Interviewer: The target is archaeal 50S ribosomal protein L29.

Target sequence: MGLIREKVWSTDAPTYDRTWVEIEALLEQAVQEMKTQHAKYKLRKLTGPKADKMRALMKYTRAKAVVETLRWTIGVRGQMSPLDEPLRS

Starting minibinder: HRREQAEAVIRLLESSVALYLRYIREFREAAREELRRLRGDPETPRSPAKRAEIRELERDLREAARAQREWLAFAEAFKAFFRGIVAAS

In silico complex, binder last:
Amino acid sequence: MGLIREKVWSTDAPTYDRTWVEIEALLEQAVQEMKTQHAKYKLRKLTGPKADKMRALMKYTRAKAVVETLRWTIGVRGQMSPLDEPLRS
Amino acid sequence: HRREQAEAVIRLLESSVALYLRYIREFREAAREELRRLRGDPETPRSPAKRAEIRELERDLREAARAQREWLAFAEAFKAFFRGIVAAS
Repeated sequence: MGLIREKVWSTDAPTYDRTWVEIEALLEQAVQEMKTQHAKYKLRKLTGPKADKMRALMKYTRAKAVVETLRWTIGVRGQMSPLDEPLRS
Repeated sequence: HRREQAEAVIRLLESSVALYLRYIREFREAAREELRRLRGDPETPRSPAKRAEIRELERDLREAARAQREWLAFAEAFKAFFRGIVAAS
């Protein structure tokens, strides 16, 4: 499916030498991936093989972590927590 | 302030990796169970759809391993960057 062609996960191990333009592009891709996999997880949660549900969940979890990391890195204040306060979880 | 933000991102990355590793393990378990079910079904040799499902699950398992390596490398690179900020603070 479309995820076997994903570029968001296929880059070489990123370093902090990446430009901010590249970081913002990765964030946009990760946000779209997060939304897509969350919708797939919800659809498959109650029906279908367990493997389909878990595939969506693991991809969602990875995409969500990328989104949260990059938002903190570029200083975007989200609805979750500011960078100058501890995470609540 | 900068030190605290970097430490928060490191903690975020560590917790996200732990969660991802749990979910990818659960995916592998579910995918292998589904493969066993498909491979043990006497109808599978006569069903192009079931043969395609087997190939897809085998591909997904290979891609999950690559994705895991890439995600872990991504997380280590960002942790190294933020550890440098902590050390310089």

Designer: All structures and outcomes here are computed, not measured.

Interviewer: What does the binder mutation A8I do?

Designer: Ala8, in helix 1, rests against the target's Trp72. Predicted binding is about the same with isoleucine. It meets the same ring, so the extra bulk seems to add little. The starting design remains our template, the best so far.

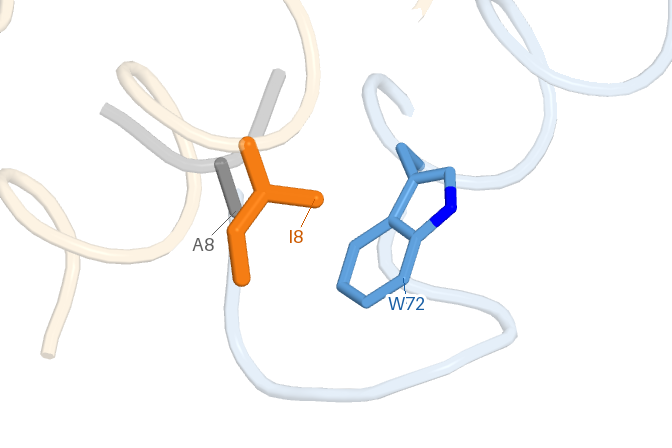
A8I beside target Trp72, with the old side chain gray, the new one orange and target residues blue. Each close-up shows one of several predicted models, with close polar atoms joined by dashes; the description keeps to bonds found in a majority of the models.

Interviewer: And F81Y, in helix 2?

Designer: Phe81 has no consistent target partner. The mutation is computed to be neutral and is left out. The binder shifts, but tyrosine only grazes target Ala13.

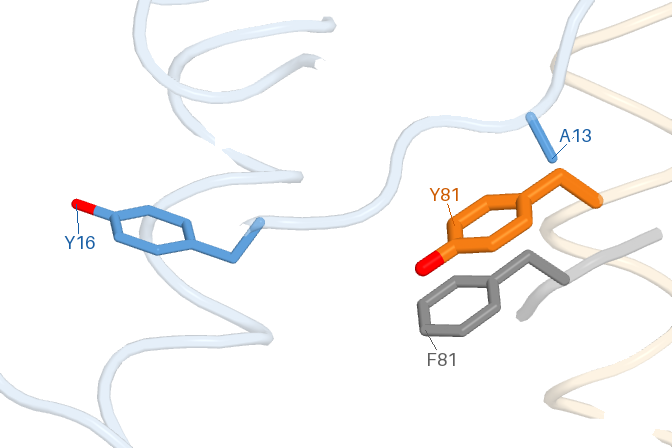
F81Y with target Ala13 and Tyr16.

Interviewer: What about I24A?

Designer: Ile24, in helix 1, contacts target Met58. Alanine brings a large predicted gain and enters the template. It still touches Met58, while the binder repositions and its Glu63 gains a salt bridge to target Arg55. The smaller side chain probably lets the helices settle into a better fit.

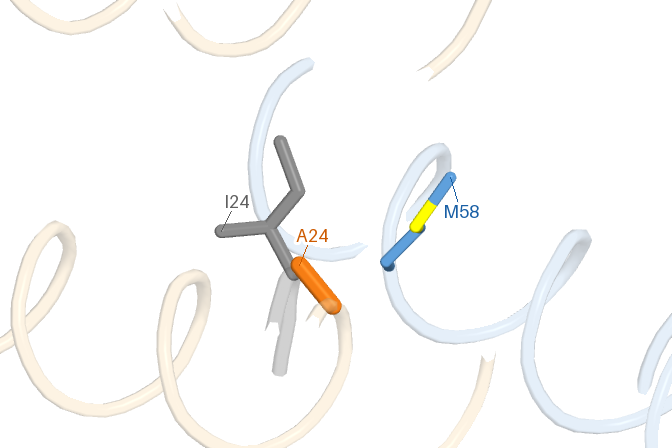
I24A with target Met58.

Interviewer: How does Y20I fare?

Designer: Tyr20, in helix 1, lies against target Met58 and Arg62. This variant is expected to be a far weaker binder. Its placement is uncertain, but a short, branched side chain may be unable to replace the ring's broad surface.

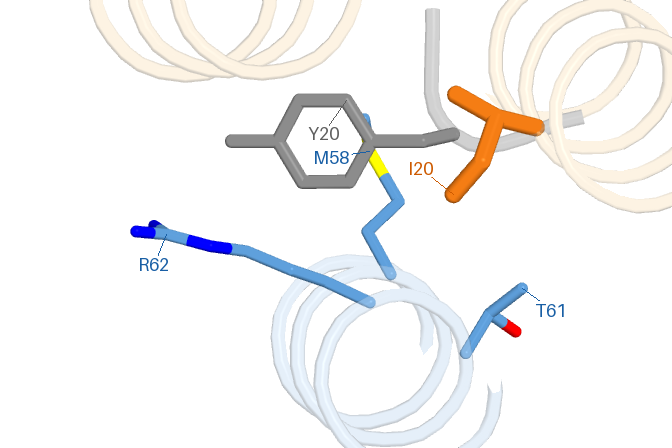
Y20I with target Met58, Thr61 and Arg62.

Interviewer: And F27I?

Designer: Phe27, further along helix 1, spans target Ala51, Met54, Arg55 and Met58. Isoleucine is expected to hurt greatly, so phenylalanine stays. No reliable bound arrangement emerges; perhaps hydrophobicity is insufficient without the ring's reach.

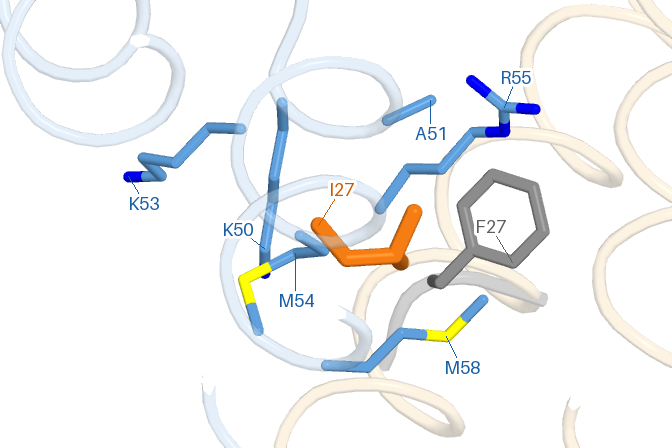
F27I overlaid on the template's pose, with target Ala51, Met54, Arg55 and Met58.

Interviewer: What happens with F74Y?

Designer: Phe74, in helix 2, touches target Val66. Predicted binding hardly changes, and the template stands. Tyrosine keeps Val66 and adds target Trp9, a contact that brings no evident benefit.

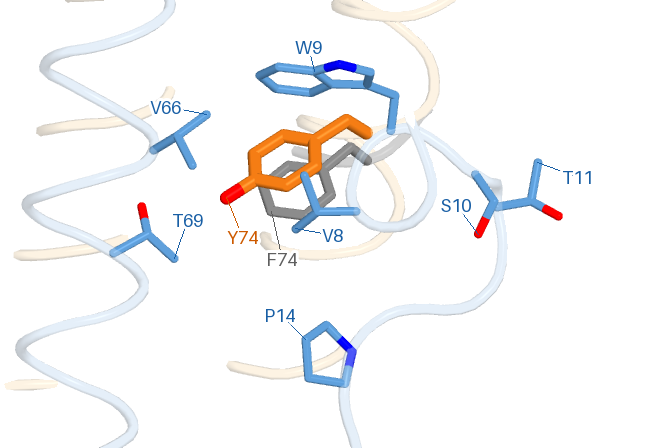
F74Y with target Trp9, Val66 and Thr69.

Interviewer: What about Y20L?

Designer: This again removes the ring lying against target Met58 and Arg62. The predicted loss is large, and the binder cannot be placed with confidence. Leucine fares like isoleucine, suggesting that the missing tyrosine matters more than how its replacement branches.

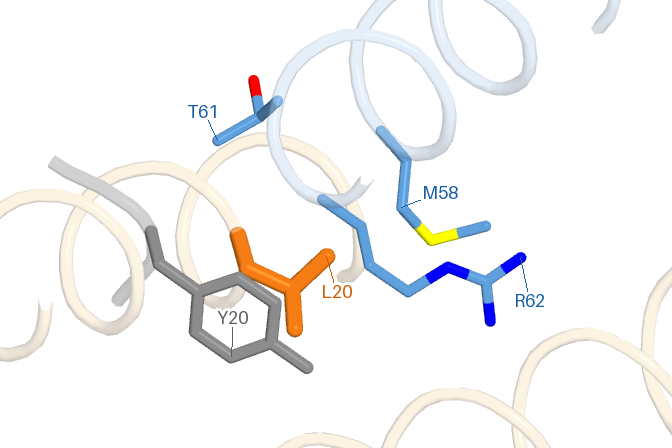
Y20L with target Met58, Thr61 and Arg62.

Interviewer: And A30W?

Designer: Ala30, in helix 1, sits against target Lys50 and Ala51. Tryptophan is computed to be highly unfavorable, so alanine stays. The resulting contacts are uncertain, but a space suited to a methyl group probably cannot hold an indole.

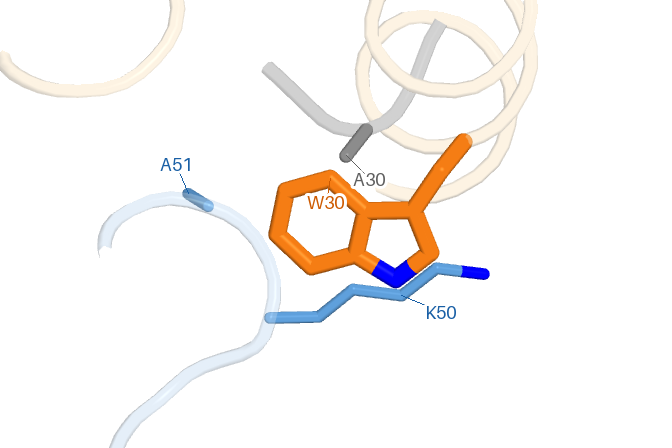
A30W with target Lys50 and Ala51.

Interviewer: What does F74L do?

Designer: The template still has Phe74 against target Val66. Leucine is expected to help and is carried forward alongside Ala24. It contacts target Ile4 instead, while binder Phe82 gains target Thr69. A smaller hydrophobic side chain may let this part of helix 2 fit better than either ring does.

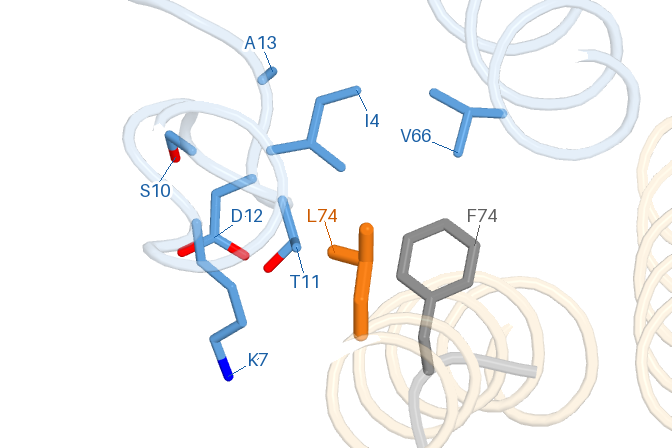
F74L with target Ile4, Lys7 and Val66.

Interviewer: How about R66Y?

Designer: Arg66, in helix 2, makes no lasting target contact. The variant is expected to bind about as well, and is set aside. Tyrosine reaches target Arg5, possibly too peripheral a contact to matter.

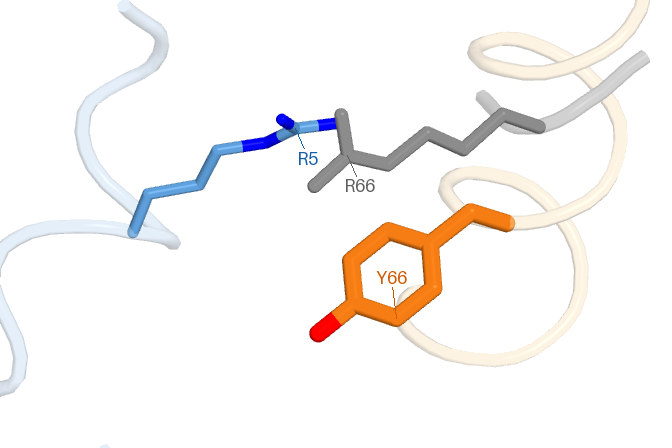
R66Y with target Arg5.

Interviewer: And L13K?

Designer: Leu13, in helix 1, lightly brushes target Thr69. Predicted binding is far weaker with lysine, and the complex has no dependable geometry. That faint contact doesn't explain so large an effect, though lysine may put a charge somewhere sheltered from water.

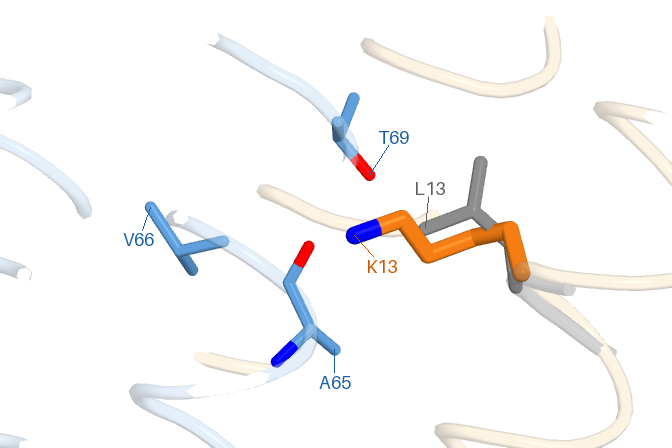
L13K overlaid on the template's pose, with target Ala65, Val66 and Thr69.

Interviewer: What about A8T?

Designer: In the current template, Ala8 has no regular contact with the target. Threonine is computed to make little difference and is not kept. It also finds no partner, although binder Leu74 picks up target Trp9.

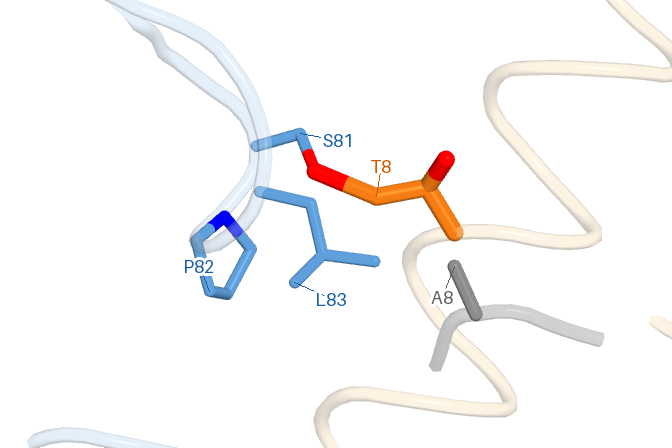
A8T with target Ser81, Pro82 and Leu83.

Interviewer: How does L13D compare with the template?

Designer: It replaces the leucine that skims target Thr69. The result is a large predicted loss, with no trustworthy placement, so Leu13 stays. Since both charges are unfavorable, the position probably needs a nonpolar side chain, perhaps partly to support the binder's own fold.

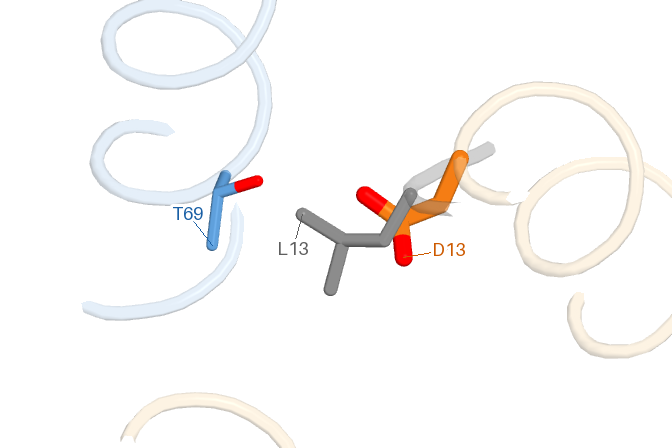
L13D overlaid on the template's pose, with target Thr69.

Interviewer: And Y20E?

Designer: Tyr20 contacts target Met58 and Arg62. Glutamate is expected to hurt badly, and tyrosine is retained. Glutamate touches both partners, and binder Gln5 and Tyr23 gain target Val76 and Thr61, respectively. However, binder Phe27 loses Met58, and binder Glu63 loses its salt bridge to target Arg55. Taken with isoleucine and leucine, this suggests that the ring helps seat the surrounding interface.

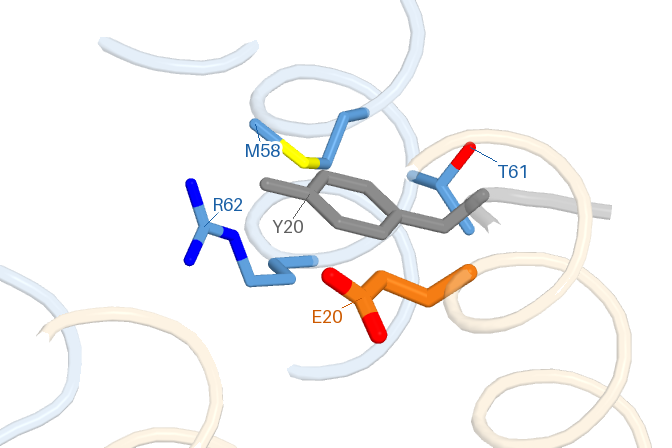
Y20E with target Met58, Thr61 and Arg62.

Interviewer: What happens with Y23L?

Designer: Tyr23, in helix 1, covers target Met54, Leu57 and Met58. The variant is expected to be a weaker binder and is dropped. Leucine keeps Leu57 and Met58 but loses Met54, probably because it is too small to span this hydrophobic patch.

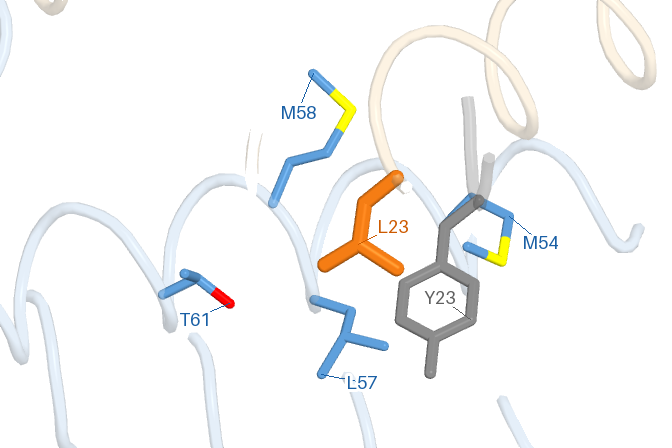
Y23L with target Met54, Leu57, Met58 and Thr61.

Interviewer: And L12Y?

Designer: Leu12, in helix 1, leans on target Glu68. Predicted binding is stronger with tyrosine, which joins the template. It keeps Glu68 and adds target Ala65, although binder Ala24 loses target Met58. The ring likely helps by covering more of the target helix.

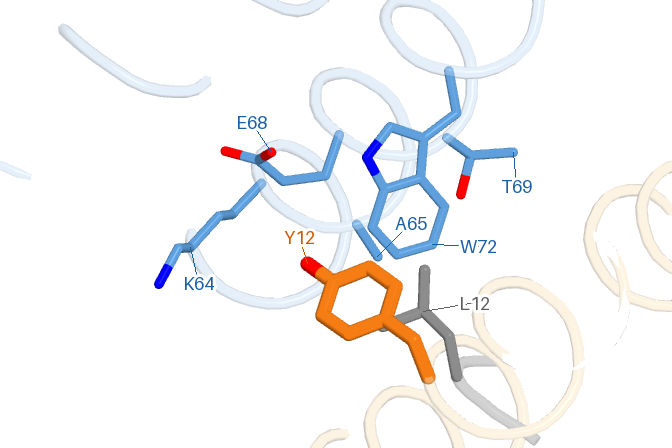
L12Y with target Lys64, Ala65, Glu68, Thr69 and Trp72.

Interviewer: What does A67L do?

Designer: Ala67, in helix 2, just reaches target Arg62. Predicted binding is essentially unchanged, so the template holds. Leucine meets Arg62 more fully, and binder Ala24 and Ala64 gain target Met58. Meanwhile, binder Phe27 loses Met58, and binder Asp60 approaches the like-charged target Asp52. These effects may cancel.

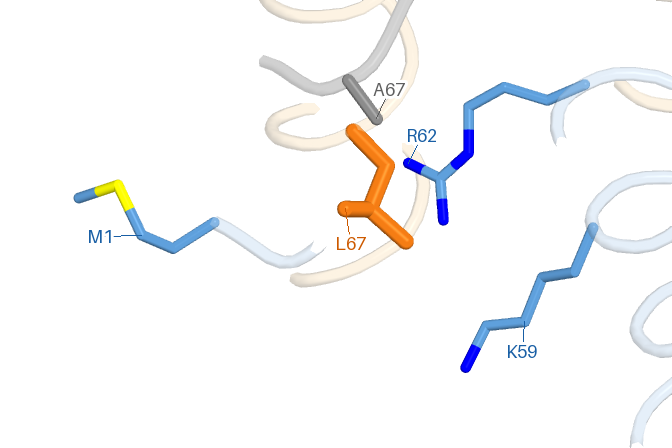
A67L with target Met1, Lys59 and Arg62.

Interviewer: Which design ranks highest overall?

Designer: The one combining I24A, F74L and L12Y, which is expected to be a far stronger binder than the start.

Its sequence: HRREQAEAVIRYLESSVALYLRYAREFREAAREELRRLRGDPETPRSPAKRAEIRELERDLREAARAQREWLALAEAFKAFFRGIVAAS

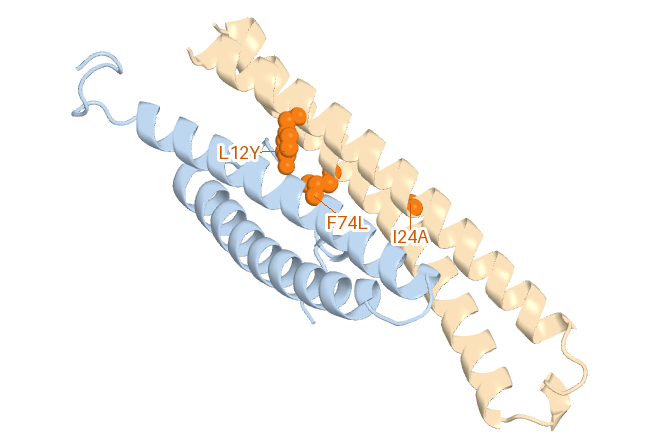
The final complex, with the target pale blue, the binder pale orange and the side chains changed by L12Y, I24A and F74L as orange spheres.

Interviewer: What does this target want from a binder?

Designer: The predictions favor aromatic rings at binder positions 20, 23 and 27, covering the target's methionine-rich helical surface around Met54 and Met58. They also favor tyrosine at 12, against target Ala65 and Glu68, and nonpolar leucine at 13. Small alanines are preferred at 24 and 30, probably because they allow a close approach.

On binder helix 2, leucine is favored over an aromatic ring at 74, where it ends up against target Trp9. The modelled interface also has binder Trp71, Phe78 and Phe82 along the target stretch from Arg62 to Leu70. Binder Asp60 and Glu63 form salt bridges with target Arg55, and Glu63 also pairs with target Lys59, though no variant tests these aromatic or acidic residues directly.

The predictions argue against charge at 13, bulk at 24 or 30, and removing the rings at 20, 23 or 27. The mutations tried at 8, 66, 67 and 81 change little, so an added contact alone is no assurance of stronger predicted binding.